# Side-chain replacements in a minibinder against an NlpC/P60 protein

The target is the NlpC/P60 domain-containing protein from Ligilactobacillus equi.

Target sequence: MDTASLLAYAQNFIGTPYQWGGSTPAGFDCSGFTQYVFSHFGKNIGRTTYQQQYAGTRISVDQAQPGDLLFWGDSPYHVAIYLGNGQYISAPTYGQTVSIQSMAYYYPSFAVRVN

Starting binder sequence: GEEEERKKVKEYKKEYIEDFFELVYKVFKKEGKEALKKHIEDMIRYLKMAKLNAKGFGYDDEFEEGLEYMKEQMKKYGLYDELKELLEEIEKLQ

This is the structural model for those sequences.
């Protein structure tokens, strides 16, 4: 799987509204967004953040590379796709849209490199 | 339509709750009650956000059904005492 293609595909959805329980371009929640992007490239990472944390190799945030999943919390409760250079793309929360955000303002707990 | 979207929300809610309880049950058995603290905090944070989302989309009934299902799962796993703080928050959200 080509990381540059995955990240370009993910960015096509900037502006898509957040929708609790959403998993399509009509509206996404955080894990619905990541699921939709990775499924386009033949990767089934699961529907929930709980499932997605097991979609690959767990790594520390300081070792994350572009295309890795980033997770917040120990459970976890939120997920995004790392773009590199301290930036990530996610479906953030109610009233917002898929967008690029900085780890400087909201630092993740761990990362997963998808198999 | 709207009915199809409500079905997706119900399925997601159920799957999410079941995943949480499988996780905390395994954590409790392996590491004990103290290890549950951060998982409980994560779920409380999620529920507060989910309540606002449900209100914003008109899914208040589906949110309430989820809270009841969480209490059912606590009973199923025998974890009421271990998840007391979470139960208290669920009751505040109701």
């Amino acid at each position: 799987m080509d990381t540059a293609s995955l990240l370009a595909y993910a960015q096509n959805f900037i502006g898509t509204p957040y929708q609790w329980g959403g998993s399509t371009p009509a509206g996404f929640d955080c894990s619905g967004f990541t699921q939709y992007v990775f499924s386009h490239f033949g990767k089934n990472i699961g529907r929930t953040t709980y499932q997605q944390q097991y979609a690959g190799t767990r790594i520390s945030v300081d070792q994350a590379q572009p295309g890795d999943l980033l997770f917040w919390g120990d459970s976890p409760y939120h997920v995004a796709i790392y773009l590199g250079n301290g930036q990530y793309i996610s479906a953030p929360t109610y009233g917002q849209t898929v967008s690029i955000q900085s780890m400087a303002y909201y630092y993740p707990s761990f990362a997963v490199r998808v198999n | 339509g709207e009915e199809e979207e409500r079905k997706k929300v119900k399925e997601y809610k159920k799957e999410y709750i079941e995943d949480f309880f499988e996780l905390v049950y395994k954590v409790f058995k392996k590491e004990g009650k103290e290890a549950l603290k951060k998982h409980i905090e994560d779920m409380i944070r999620y529920l507060k956000m989910a309540k606002l989302n449900a209100k914003g989309f008109g899914y208040d009934d589906e949110f309430e059904e989820g809270l009841e299902y969480m209490k059912e799962q606590m009973k199923k796993y025998g974890l009421y005492d271990e998840l007391k703080e979470l139960l208290e928050e669920i009751e505040k959200l109701q």

All structures and binding changes described here are computational predictions, not experimental observations.

1. Swapped into the starting design, the first parent, E15->D + F63->I impairs predicted binding. In the parent, binder E15 rests on target T48 and hydrogen-bonds to target Q51, while binder F63 lies against target W20. Both new side chains are smaller and may fall short, but the variant cannot be placed reliably enough to tell. The parent stays.

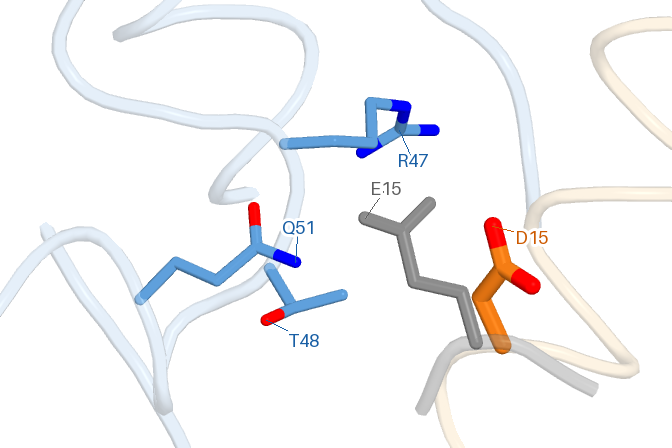
E15->D beside target R47, T48 and Q51, with the old side chain gray, the new one orange and target residues blue. Here and below, any dashes link polar atoms that lie close in one sampled model; the text follows the consensus of the predictions, so the two can differ.

2. The sequence containing Y12->I + N53->L is predicted to bind much more loosely. Binder Y12 normally lies against target G21 and R47, and binder N53 against target W20 and Y94. Losing an aromatic ring or a polar amide could be responsible, though the variant's placement is uncertain. Neither replacement is kept.

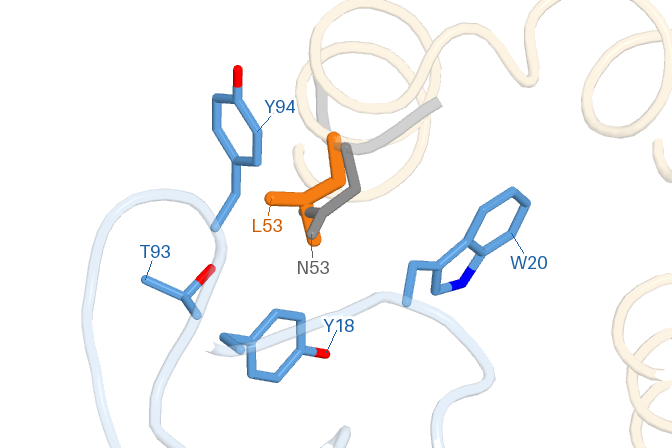
N53->L, overlaid on the parent's pose, with target Y18, W20, T93 and Y94.

3. Should K8->R be made, recognition of the target is expected to improve. The lysine, in binder helix 1, only grazes target T24, and the arginine finds no lasting partner, so local contacts do not explain the gain. Elsewhere, binder K38 gains a salt bridge to target D74. This variant becomes the parent.

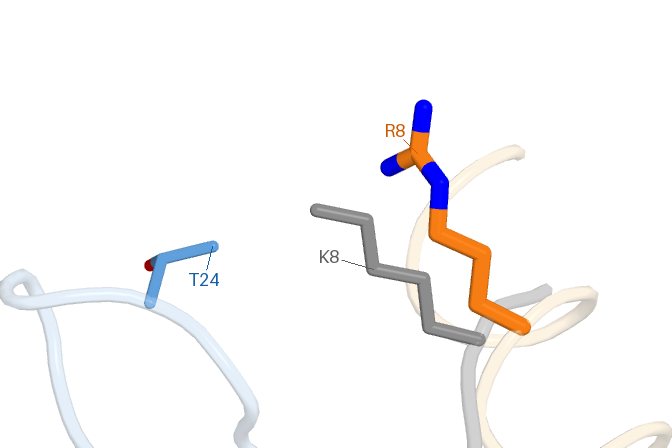
K8->R with target T24.

4. The binder bearing K13->Y + A50->I outperforms the parent in predicted binding. These positions, in helices 1 and 2, touch target W20 before and after, and the new residues plausibly offer its indole ring more nonpolar surface. Binder Y12 also reaches that ring, while binder N53 loses a hydrogen bond to the backbone of target Y94. Both replacements carry forward, their separate contributions unknown.

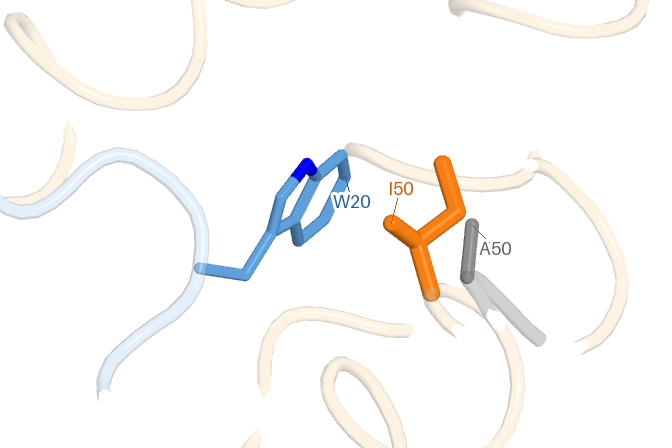
A50->I with target W20.

5. Introduced into the parent, Y13->L + R45->Y boosts modelled binding. Binder position 13 stays against target W20 and position 45 against target Y77, where an aromatic neighbour may suit better than a flexible, charged one. Binder Y46 also meets target Y77, and binder Y16 hydrogen-bonds to the backbone of target P76, although binder D42 loses a hydrogen bond to target S75. Either replacement could drive the gain, and both are kept.

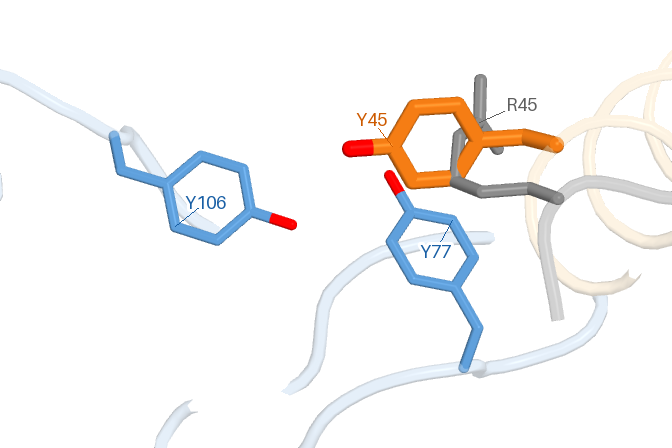
R45->Y with target Y77 and Y106.

6. With D19->Y, the sequence is predicted to bind far more loosely. Binder D19, in helix 1, hydrogen-bonds to target T48 and Q51 and leans on target Y50. Tyrosine preserves the latter two interactions but loses the bond to target T48. A compact carboxylate seems to bridge these polar groups as a bulky ring cannot, and the parent keeps it.

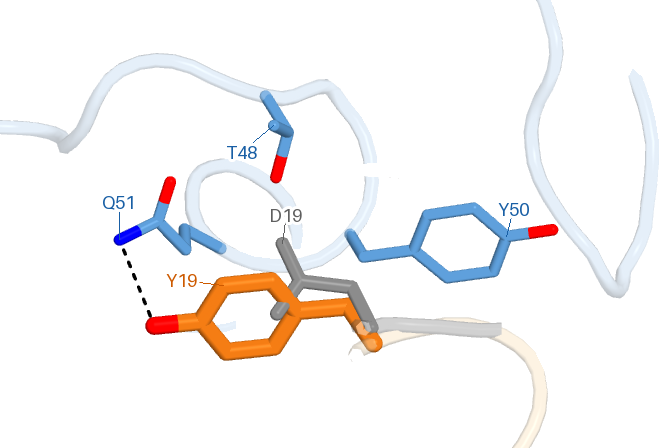
D19->Y with target T48, Y50 and Q51.

7. If E5->K + L23->N is made, predicted recognition stays about the same. Binder position 5 still touches target Q19 but no longer hydrogen-bonds to it. Binder N23 keeps the leucine's contact with target Y50 and adds a hydrogen bond to target Y54. The effects may cancel, or both helix 1 positions may be tolerant. The parent is retained.

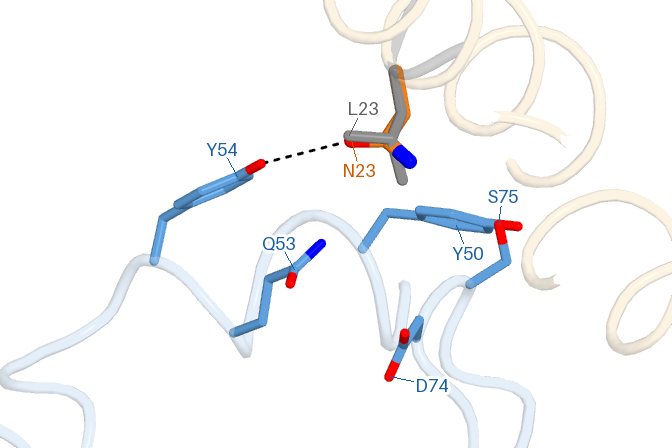
L23->N with target Y50, Q53, Y54, D74 and S75.

8. The binder bearing G56->I underperforms the parent in predicted binding. The backbone of binder G56, in helix 2, hydrogen-bonds to target Y94, whereas isoleucine makes no stable contact. Binder N53 also loses its hydrogen bonds to target T93 and Y94, suggesting that a branched side chain hinders close approach to this loop. Glycine stays.

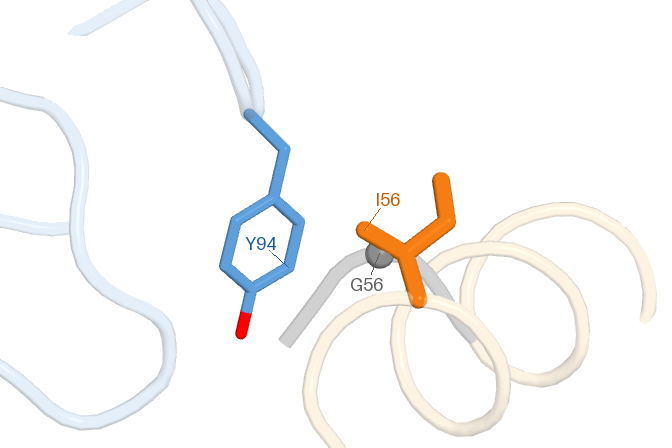
G56->I with target Y94.

9. Swapped into the parent, F20->M + K38->L leaves computed binding essentially unaltered. Binder M20 keeps the phenylalanine's contact with target Y50 but not target S75, and binder L38 only brushes target D74, where lysine rested. Binder Y16 gains contact with target T48 and a hydrogen bond to target T49, perhaps offsetting losses here and elsewhere. Neither replacement is adopted.

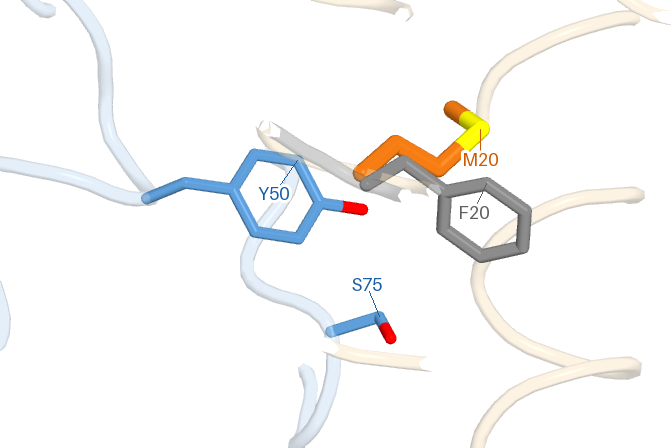
F20->M with target Y50 and S75.

10. The sequence containing K38->N + D42->H binds much more loosely in the prediction. In the parent, binder K38 touches target D74, and binder D42 hydrogen-bonds to the backbone of target D74 and S75 despite the nearby negative charge. Those bonds may be worth more than relief from repulsion, but the variant has no dependable pose and the replacements cannot be separated. Both are dropped.

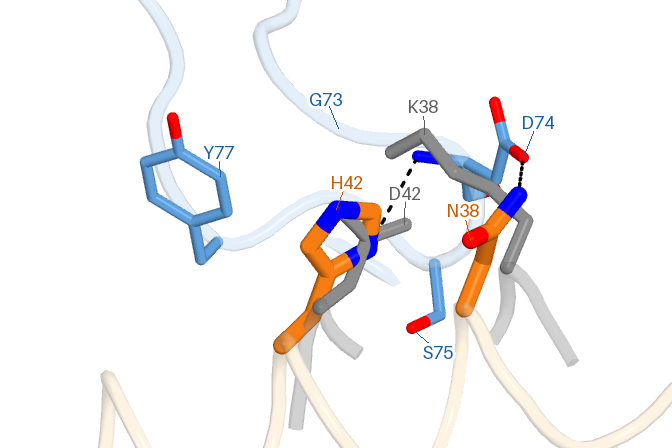
K38->N + D42->H with target G73, D74, S75 and Y77.

11. Should R8->K + N53->G be made, recognition is expected to deteriorate sharply. Binder position 8 hardly engages the target either way, though this reverses an earlier gain. Glycine at 53 lacks the amide that hydrogen-bonds to target T93 and the backbone of target Y94, and binder G56 loses its bond to that tyrosine too. Both replacements may contribute, and the parent stands.

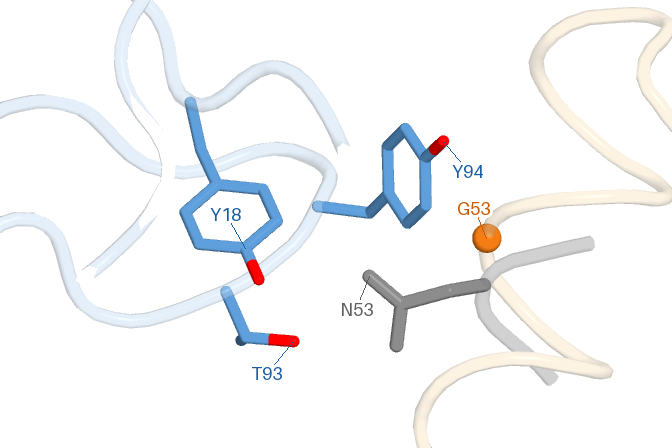
N53->G with target Y18, T93 and Y94.

12. The binder bearing H39->E falls far below the parent in predicted binding. Binder H39, in helix 2, rests on target D74 and hydrogen-bonds to target S75, while glutamate merely skims the serine. Its negative charge is probably unwelcome beside target D74. Binder Y16 also loses its bond to the backbone of target P76. Histidine is retained.

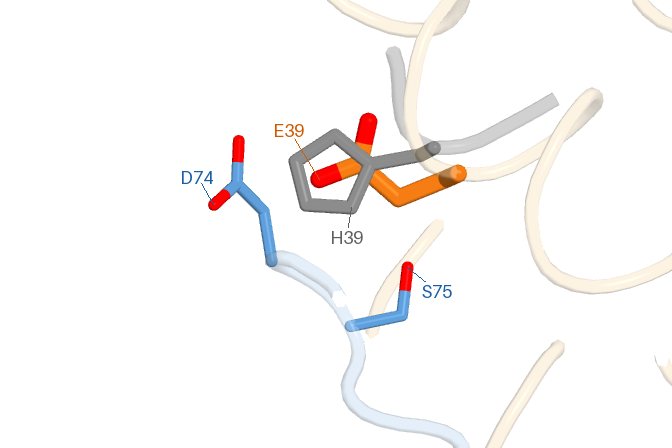
H39->E with target D74 and S75.

13. Placed in the parent, V9->A + M49->E boosts predicted binding. The smaller binder A9 still touches target W20, and neither residue at binder position 49 has a steady partner. Binder Y12 trades target W20 for contact with target T48 and a hydrogen bond to target S31. Binder Y59 gains a hydrogen bond to target Q19 as binder E5 loses one. The interface may be settling differently, through either replacement. Both carry forward.

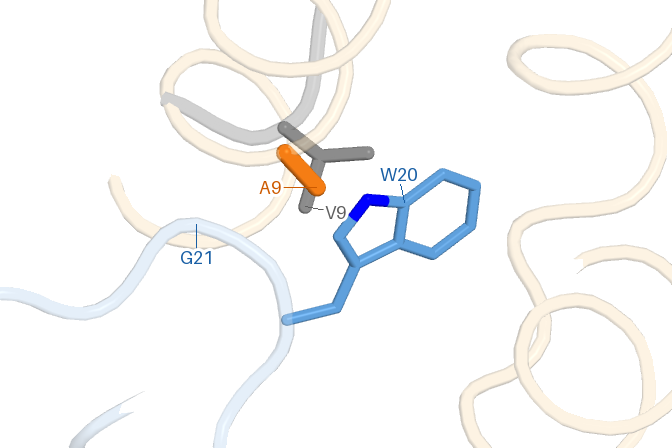
V9->A with target W20 and G21.

14. The sequence containing H39->F + N53->G is predicted to hold the target far more loosely. Neither new residue can supply the side-chain hydrogen bonds that binder H39 makes to target S75 and binder N53 to target T93 and Y94. This fits earlier losses at these positions, though no trustworthy pose confirms it. The parent is unchanged.

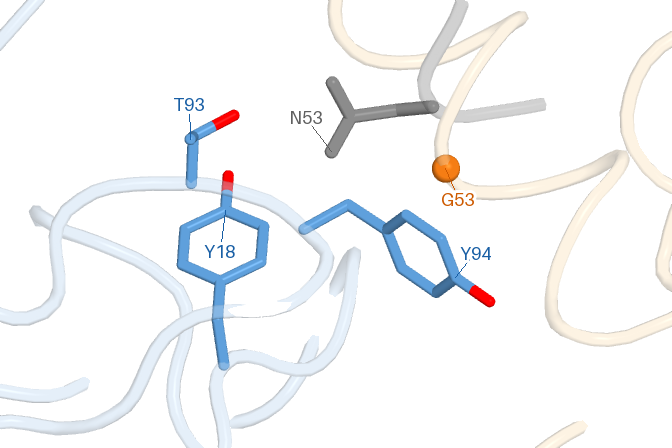
N53->G in this variant, with target Y18, T93 and Y94.

15. If E5->I + Y45->S is made, modelled recognition deteriorates greatly. Binder I5 still touches target Q19, but binder S45 gives up the tyrosine's contact with target Y77. Binder Y59 loses its hydrogen bond to target Q19, while binder E49 gains one to target T93. Since position 5 accepts lysine in variant 7, the missing ring is the likelier cause, though it is not tested alone. Both replacements are discarded.

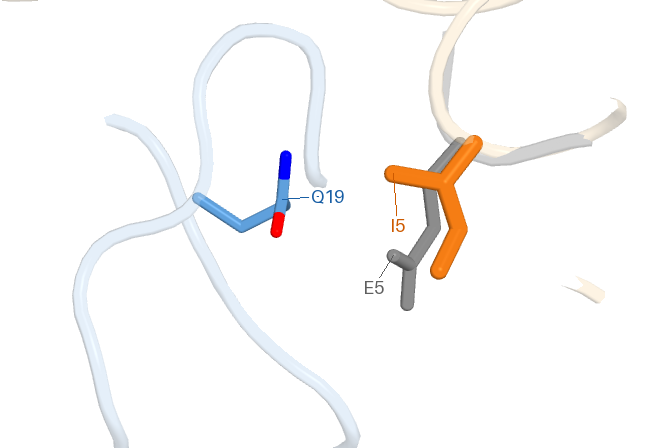
E5->I with target Q19.

16. The binder bearing Y16->E + D42->T greatly underperforms the parent in predicted binding. Glutamate removes the binder ring that lies on target Y50 and the hydroxyl that bonds to the backbone of target P76. Threonine removes the carboxylate facing the backbone of target D74 and S75. Either loss could matter, and the variant's contacts are too uncertain to decide. Neither replacement is kept.

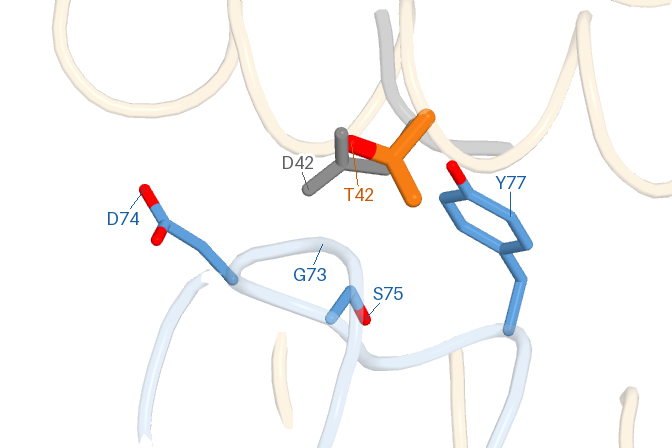
D42->T with target G73, D74, S75 and Y77.

The best design is variant 13, which carries K8->R + V9->A + K13->L + R45->Y + M49->E + A50->I relative to the start. It is predicted to bind far better than the starting design, with a confidently modelled interface.

Final binder sequence: GEEEERKRAKEYLKEYIEDFFELVYKVFKKEGKEALKKHIEDMIYYLKEIKLNAKGFGYDDEFEEGLEYMKEQMKKYGLYDELKELLEEIEKLQ

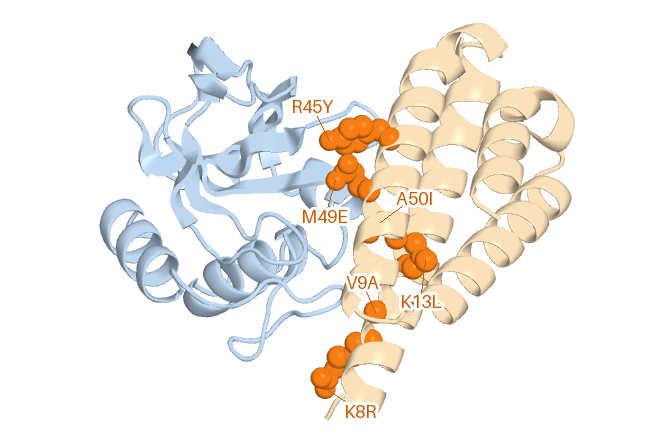
The final complex, with the target pale blue, the binder pale orange and side chains that differ from the start as orange spheres.

The predictions favor a binder that covers the target's aromatic rings with nonpolar surface. Binder A9, L13, I50, A54, F57 and Y59 surround target W20, binder Y16, F20 and L23 cover target Y50, and binder Y45 and Y46 meet target Y77.

They also favor well-placed hydrogen-bonding groups on the binder: D19 for target T48 and Q51, H39 and D42 for the target D74–S75 loop, N53 for target T93 and Y94, and Y12 and Y16 for target S31 and P76, respectively. Glycine suits binder position 56, and arginine is preferred at 8 for no clear structural reason. Binder positions 5, 20, 23 and 38 appear more forgiving.

The clearest things to avoid in the binder are a bulky ring at 19, a negative charge at 39 and a branched side chain at 56. Paired replacements also argue, less directly, against giving up D42, N53 or the tyrosines at 12, 16 and 45.